Side-chain replacements in a minibinder against peptide-methionine (R)-S-oxide reductase

The target, a bacterial peptide-methionine (R)-S-oxide reductase, has the sequence: MSNDLTEEQKNILYNSGTEMPGTSNLLDEKRSGTYVSADKGLPVFRSETKFESGTGWPSFYDVNKENIIIKEDTSHGMIRKEILSKEGEHLGHVFNDGPNPTGLRYCINGLSLKFIPDED

The starting design, a helical minibinder of 81 residues, has the sequence: NIEEDVRKLRDLMIEEMQNDPEAREKALNLFDKLVKKDPEILKKLAKEFTVKQLKYFVKNTKDPKLKKIYKKLLKVKKKMQ

Predicted starting complex, target first:
């Protein structure tokens, strides 16, 4: 299972990497469905919460809270709230500058996710 | 060391593109520190990015000081090719 991951995916998921902006194929993903964590397959975001943030990363205003952990990230001398899957996969960060209804912006590495479209 | 700090600055520059104000502030501070220590810092930092990435940063950064820095890096990178 984990052997199917690219080295870049492993660096993001398990070494807290951040992909270059504007590179994710999920930026243009508009179908109804679920974003799952890339290695463990945990459902973490619904398409209905995805929005255009203008940052170059997939962005969501809400999350499946049962499947994530929020940690304070002090790496590089910064204080941010890191988002991990319950199984320890680094996904990205959350900021307080998001849209209604939550005011939150989950700024997520597309390489940390896979998209599963809803069935017709 | 300088090479570790260049990698830290690379990561901060990527992360400020997420509109992260702390990453933005720290990128500017670390850049100012490094440019005083090492006359080759623009060349070393330009090695961390492609021309395409630097064009993207110039176009999309929200910080006018970083925009000037990315323009300098883009000029340096083009001369290296």
């Amino acid at each position: 299972m984990s052997n199917d991951l690219t080295e870049e995916q492993k660096n993001i998921l398990y070494n807290s990497g951040t992909e270059m902006p504007g590179t994710s194929n999920l930026l243009d993903e508009k179908r109804s469905g679920t974003y799952v964590s890339a290695d463990k397959g945990l459902p973490v975001f619904r398409s209905e919460t995805k929005f255009e943030s203008g940052t170059g990363w997939p962005s969501f205003y809400d999350v499946n809270k049962e499947n994530i952990i929020i940690k304070e990230d002090t790496s590089h001398g910064m204080i941010r709230k890191e988002i991990l899957s319950k199984e320890g996969e680094h996904l990205g960060h959350v900021f307080n500058d998001g849209p209604n209804p939550t005011g939150l912006r989950y700024c997520i590495n597309g390489l940390s996710l896979k998209f599963i479209p809803d069935e017709d | 060391n300088i090479e570790e700090d260049v990698r830290k600055l690379r990561d901060l520059m990527i992360e400020e593109m997420q509109n992260d104000p702390e990453a933005r502030e720290k990128a500017l501070n670390l850049f100012d520190k490094l440019v005083k220590k090492d006359p080759e810092i623009l060349k070393k930092l330009a090695k961390e990015f492609t021309v395409k990435q630097l064009k993207y940063f110039v176009k999309n950064t929200k910080d006018p000081k970083l925009k000037k820095i990315y323009k300098k890096l883009l000029k340096v990178k083009k001369k290296m090719q």

The site is made largely of target loops, which present Met20, Pro21, Trp57 and Met78, while strands contribute Arg80, Phe95, Arg105 and Cys107. The binder's first helix lies against target Trp57, and its Glu15 forms a salt bridge with target Arg80, as does Asp20 in the following loop. The second helix meets target Gly77 and Met78, and the fourth covers target Met20 and Pro21.

All structures and effects described here are computed predictions, plausible but never measured. Each variant is compared with the parent sequence, meaning the best design up to that point, and a replacement is carried forward only where stated.

Replacing binder glutamine 53 with leucine is predicted to weaken binding. In the parent sequence, Gln53 of the fourth helix rests against target Met20, whereas the variant cannot be placed reliably on the target. Leucine is ordinarily a good neighbor for methionine, so the old contact does not explain the loss.

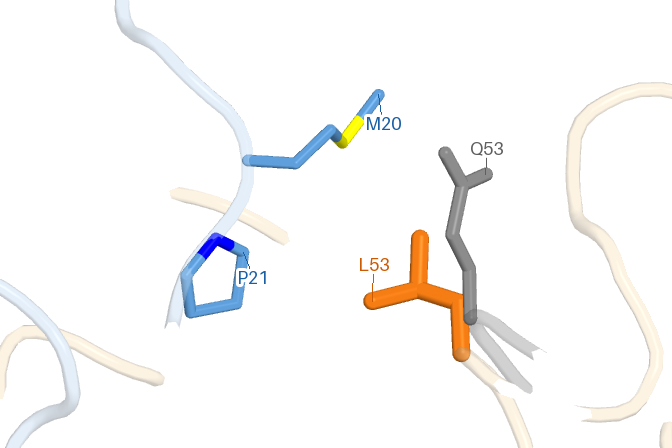
Binder glutamine 53 to leucine beside target Met20 and Pro21, with the old side chain in gray, the new one in orange and target residues in blue. Here and below, any dashes link polar atoms that lie close in one sampled model; the text goes by what most predictions agree on, which may be fewer bonds.

With binder aspartate 20 changed to serine, predicted affinity falls sharply. Asp20, in the loop after the first helix, lies against target Phe95 and Arg80 and pairs with the arginine's charge. The variant has no dependable bound arrangement. Serine is shorter and uncharged, and probably supplies neither the packing nor the charge suited to this spot.

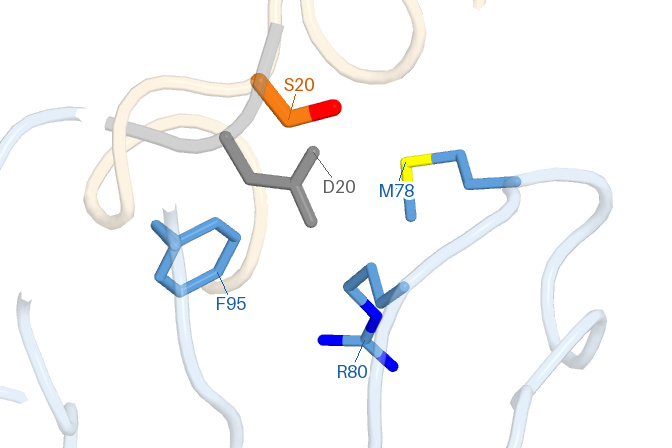
Binder aspartate 20 to serine, with target Met78, Arg80 and Phe95.

Changing binder glutamine 18 to valine gives a much poorer predicted binder. From the end of the first helix, Gln18 reaches target Trp57 and Cys107 and makes a backbone hydrogen bond with target Arg105. The prediction does not settle on a complex for the variant. A short, branched side chain plausibly cannot span the same distance, and valine is also less favorable in a helix.

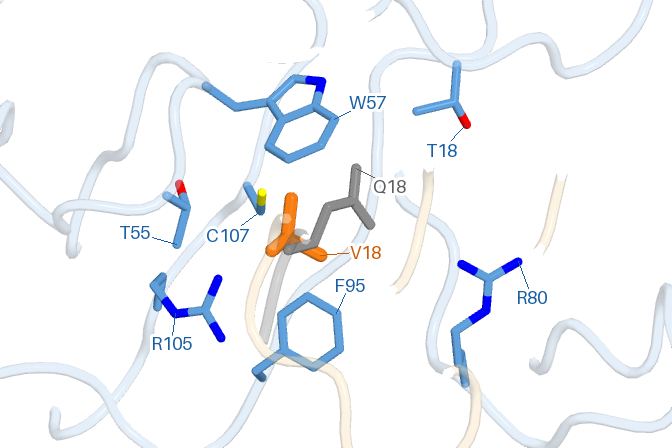
Binder glutamine 18 to valine, overlaid on the parent's pose, with target residues including Trp57, Arg105 and Cys107.

The replacement of binder glutamate 22 by lysine comes out behind in the prediction. Glu22, in the second helix, only grazes target Met78, and the contacts of Lys22 are unknown because the variant's placement is uncertain. Little direct contact is at stake, so the cause is unclear, although a positive charge may be unwelcome in the vicinity of target Arg80.

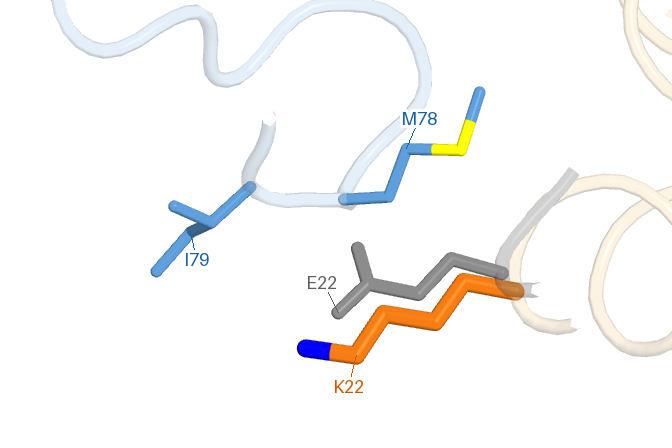
Binder glutamate 22 to lysine, with target Met78 and Ile79.

When binder glutamine 18 becomes glutamate, predicted affinity falls. The parent's fit against target Trp57 and Cys107 gives way to a poorly defined complex. Glutamate keeps the length and approximate shape of glutamine, which may be why it costs less than valine, but it would bring a charge into largely nonpolar surroundings. Together the variants suggest that both reach and neutrality matter here.

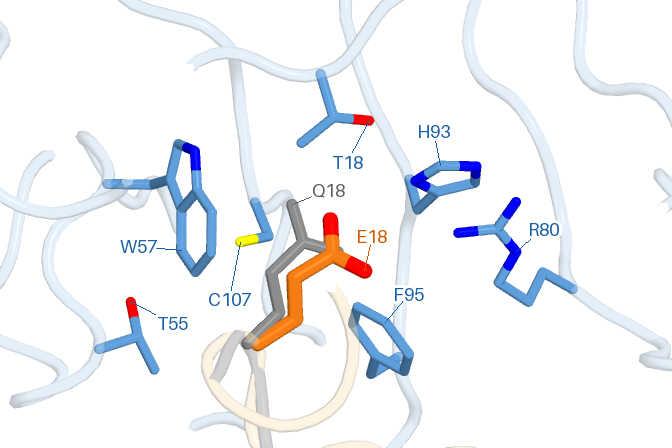
Binder glutamine 18 to glutamate, with target residues including Trp57, Phe95 and Cys107.

Binder aspartate 20 to leucine is predicted to weaken binding, though less severely than serine. No trustworthy placement emerges for this variant. Leucine might preserve some of the aspartate's packing against target Phe95, but it cannot pair with target Arg80, and nonpolar bulk appears to be an incomplete substitute for the small acidic group.

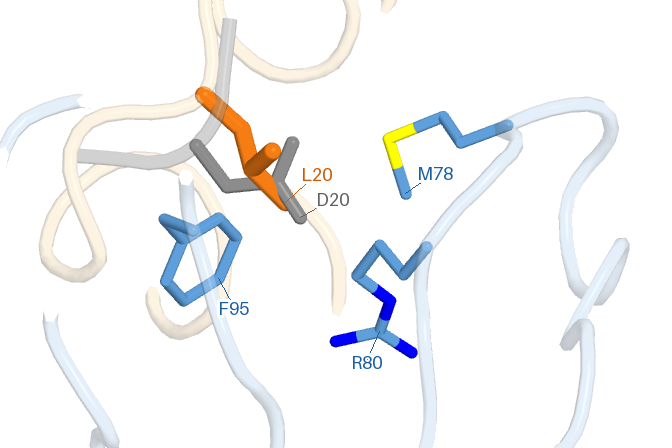
Binder aspartate 20 to leucine, with target Met78, Arg80 and Phe95.

The variant with binder asparagine 19 changed to lysine is a poorer predicted binder. Asn19 lies in the loop just beyond the first helix and only brushes target Thr55, Asp97 and Arg105. With lysine, the binder's position is unresolved, and there is no evidence of a salt bridge to target Asp97. Such light contacts explain little. Asparagine readily adopts turn conformations, so its role may be to shape the loop.

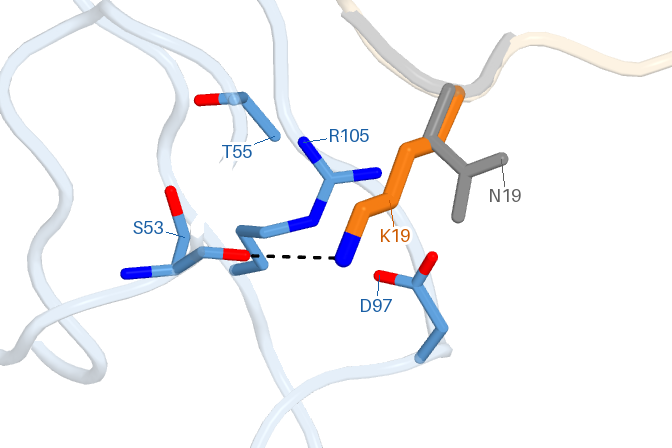
Binder asparagine 19 to lysine, with target Ser53, Thr55, Asp97 and Arg105.

Changing binder lysine 62 to asparagine leaves predicted affinity about the same. Neither side chain at this loop position keeps up a contact with the target, consistent with the lack of effect. The starting design remains the parent sequence.

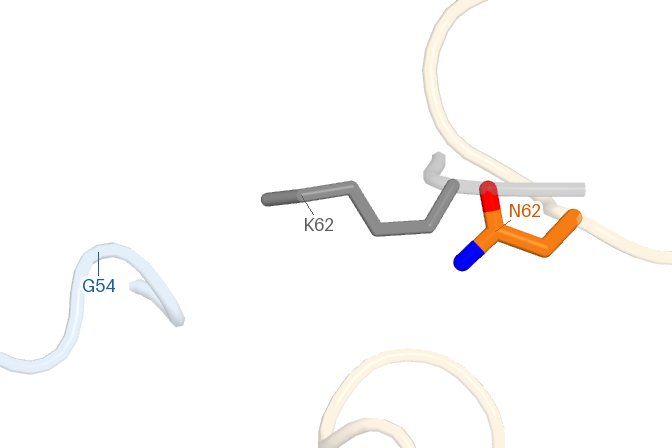
Binder lysine 62 to asparagine, with target Gly54.

Binder phenylalanine 57 to isoleucine comes out behind in the prediction. The ring of Phe57, on the fourth helix, sits against target Met20 and Pro21, while the variant lacks a well-defined binding mode. Aromatic faces pair well with methionine sulfur and proline rings, and the smaller, branched isoleucine probably covers this patch less effectively.

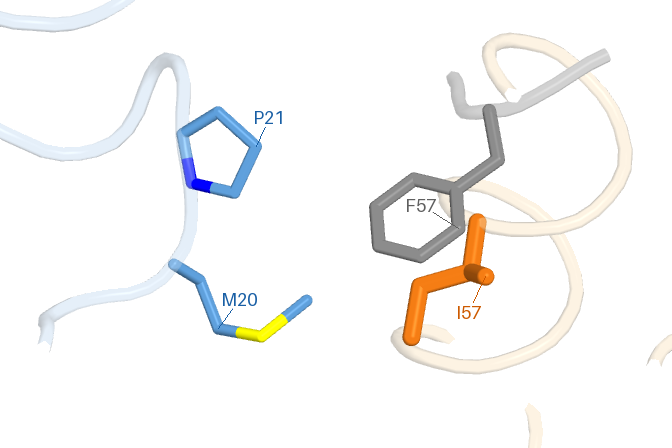
Binder phenylalanine 57 to isoleucine, with target Met20 and Pro21.

Changing binder glutamate 22 to glutamine is predicted to strengthen binding. Where Glu22 only skims target Met78, Gln22 settles against it and forms a hydrogen bond with the backbone of target Ile79. An amide can donate as well as accept hydrogen bonds, and it is easier to draw out of water than a charged group. That may explain why it suits this position better than either glutamate or lysine. This variant becomes the parent sequence.

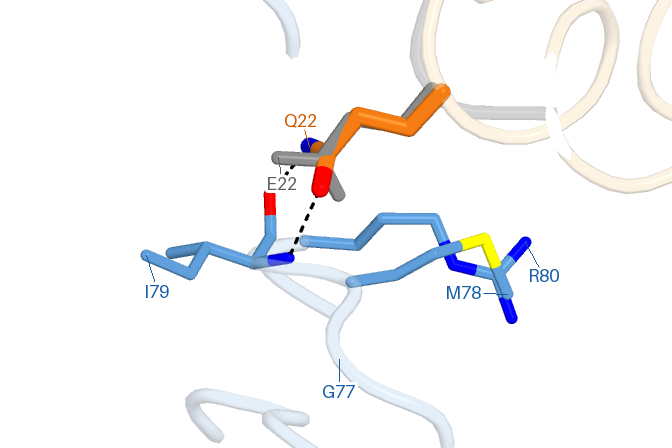
Binder glutamate 22 to glutamine, with target Gly77, Met78, Ile79 and Arg80.

On the new parent sequence, binder asparagine 19 to tyrosine lowers predicted affinity. In place of the asparagine's faint contacts with target Asp97 and Arg105, Tyr19 lies against target Gly54 and Thr55 and hydrogen bonds to the Gly54 backbone. Elsewhere, binder Asp11 gains contact with target His76, and binder Lys26 gains a hydrogen bond to the backbone of target Gly77. However, binder Ile14 parts from target Thr18, and binder Phe57 from target Met20. Accommodating the ring may alter the loop and shift the binder, at a cost that the new contacts do not repay.

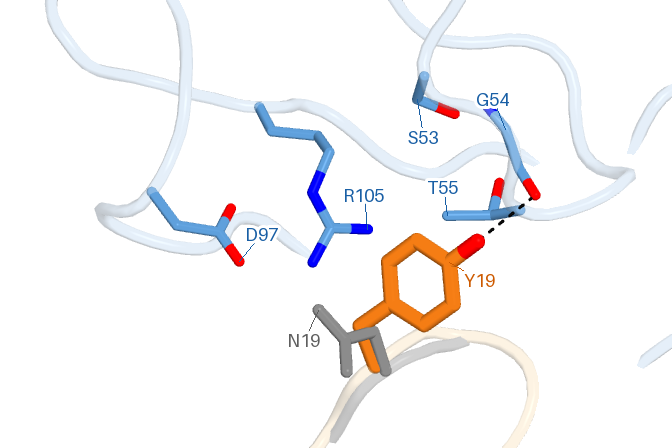
Binder asparagine 19 to tyrosine, with target residues including Gly54, Thr55, Asp97 and Arg105.

The replacement of binder lysine 8 by serine comes out about level in the prediction. Lys8, on the first helix, leans on target His76, which the shorter serine scarcely reaches, and binder Ile14 also loses touch with target Thr18. These contacts seem to contribute little. The parent sequence keeps its lysine.

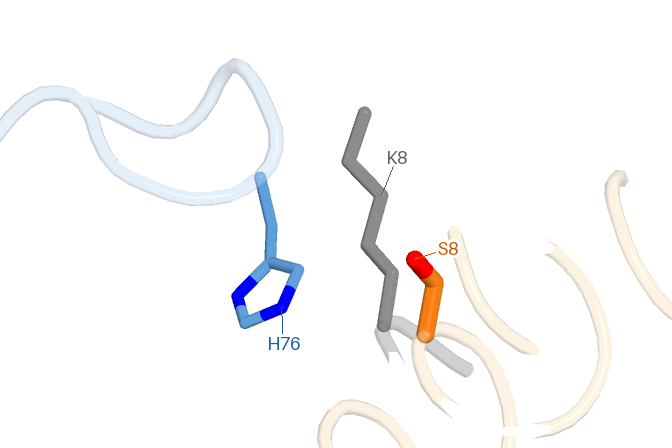
Binder lysine 8 to serine, with target His76.

With binder aspartate 20 changed to glutamine, the design is a far poorer predicted binder. The parent's Asp20 pairs with target Arg80 and contacts target Phe95, but the variant yields no credible complex. Since serine, leucine and glutamine all fall behind, neither polarity nor bulk seems sufficient. A short carboxylate may suit both the binder's loop and the positive charge nearby.

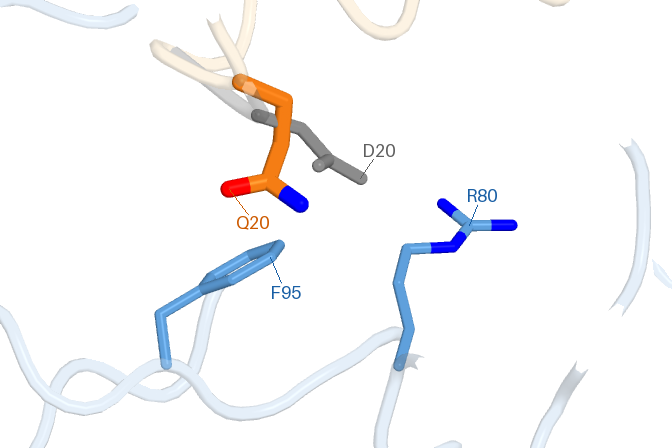
Binder aspartate 20 to glutamine, with target Arg80 and Phe95.

When binder glutamate 15 becomes phenylalanine, predicted affinity rises sharply. Glu15, on the first helix, forms a salt bridge with target Arg80, whereas Phe15 nestles among target Thr18, His76, Met78 and Arg80. Binder Asp11 gains packing and a hydrogen bond with target His76, and binder Ala23 comes against target Met78. The ring probably fills a recess that glutamate leaves poorly occupied, with histidine, methionine and arginine all offering good surfaces for an aromatic group.

The gain comes despite the loss of the salt bridges to target Arg80 from both binder Glu15 and Asp20. The aspartate's ion pair is therefore dispensable in this setting, and it may not be the whole reason for the earlier losses at position 20. The variant, carrying Phe15 and Gln22, becomes the parent sequence.

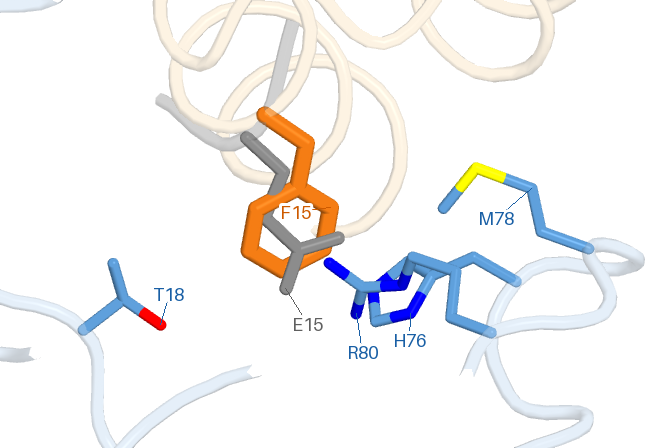
Binder glutamate 15 to phenylalanine, with target Thr18, His76, Met78 and Arg80.

Binder lysine 79 to glutamate makes no appreciable difference to predicted binding. The position is on the fifth helix and has no lasting contact with the target with either charge. The replacement is not kept.

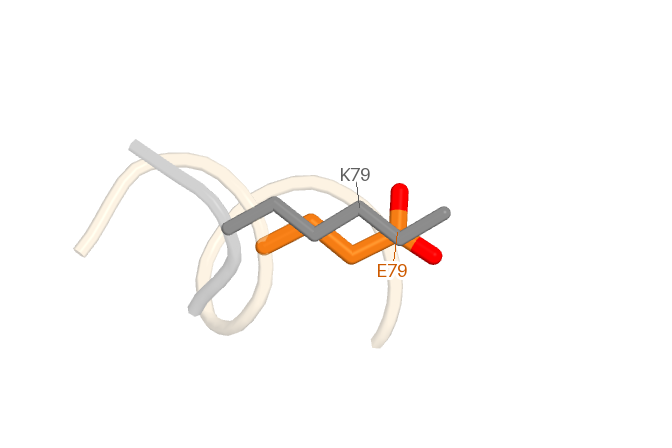
Binder lysine 79 to glutamate, with no target residue near enough to be drawn.

After a change of binder aspartate 63 to serine, predicted affinity is essentially unchanged. This loop residue stays out of the interface in both forms, and the parent sequence stands.

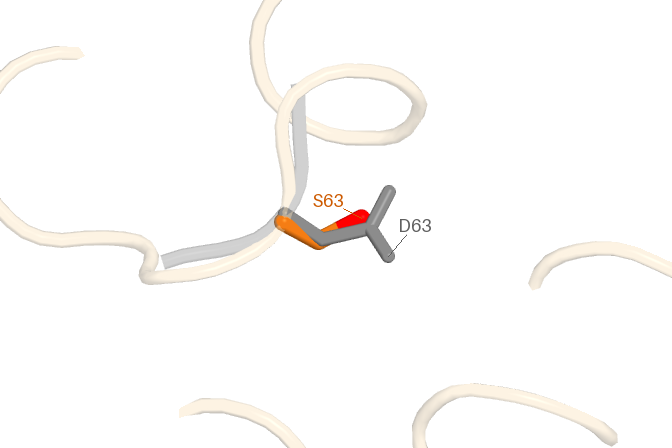
Binder aspartate 63 to serine, with no target residue within drawing range.

Replacing binder asparagine 19 with isoleucine is predicted to weaken binding greatly. Asn19 makes only glancing contact with target Thr55, Asp97 and Arg105, yet the variant cannot be positioned with any certainty. Isoleucine branches close to the backbone and restricts its conformation. Taken with the lysine and tyrosine results, this suggests that asparagine supports a turn that holds binder Gln18 and Asp20 in place, although the contacts alone do not establish it.

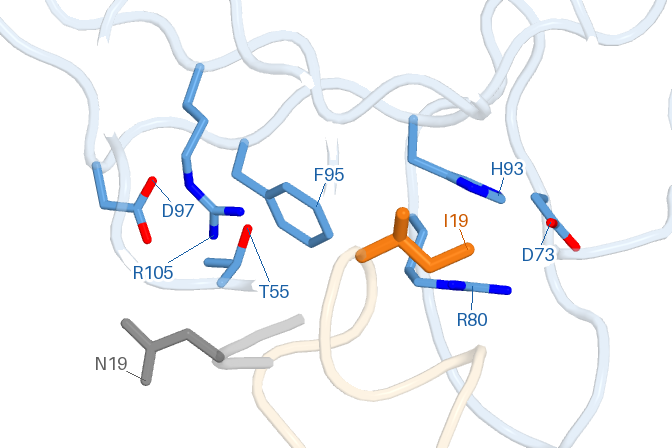
Binder asparagine 19 to isoleucine, overlaid on the parent's pose, with target residues including Thr55, Asp97 and Arg105.

The variant with binder arginine 7 changed to lysine is about as good a predicted binder as the parent sequence. The replacement preserves a positive charge on the first helix, and neither residue engages the target consistently. It is not carried forward.

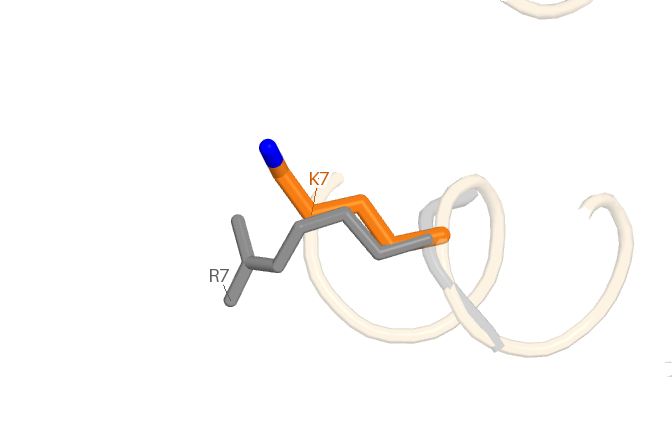
Binder arginine 7 to lysine, with no target residue close enough to appear.

The best design overall combines glutamate 15 to phenylalanine with glutamate 22 to glutamine. It comes out far ahead of the starting design in the prediction, and its interface is modelled with confidence.

Its sequence is: NIEEDVRKLRDLMIFEMQNDPQAREKALNLFDKLVKKDPEILKKLAKEFTVKQLKYFVKNTKDPKLKKIYKKLLKVKKKMQ

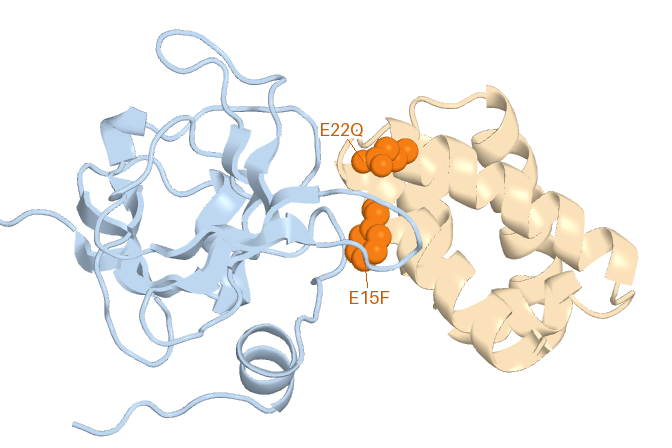
The whole final complex, with the target in pale blue, the binder in pale orange and the side chains that differ from the start as orange spheres.

Against this target, the predictions favor aromatic packing supported by well-placed neutral amides. The largest gain comes from phenylalanine at binder position 15, set among target Thr18, His76, Met78 and Arg80. Phenylalanine is also preferred to isoleucine at binder position 57, over target Met20 and Pro21. Glutamine is favored at binder position 18, reaching target Trp57 and Cys107, at position 22, meeting target Met78 and the Ile79 backbone, and at position 53, beside target Met20. In the binder's loop between the first two helices, the short polar side chains of Asn19 and Asp20 outperform every alternative tried.

The predictions disfavor replacing either of those loop residues, placing a charge at binder position 18 or 22, or substituting branched aliphatic side chains at positions 18, 53 and 57. Added hydrophobicity or new contacts appear to help only where they fit the local surface and leave the important packing in place. The replacements tried at binder positions 7, 8, 62, 63 and 79, at the edge of the interface or outside it, are tolerated but bring no predicted gain.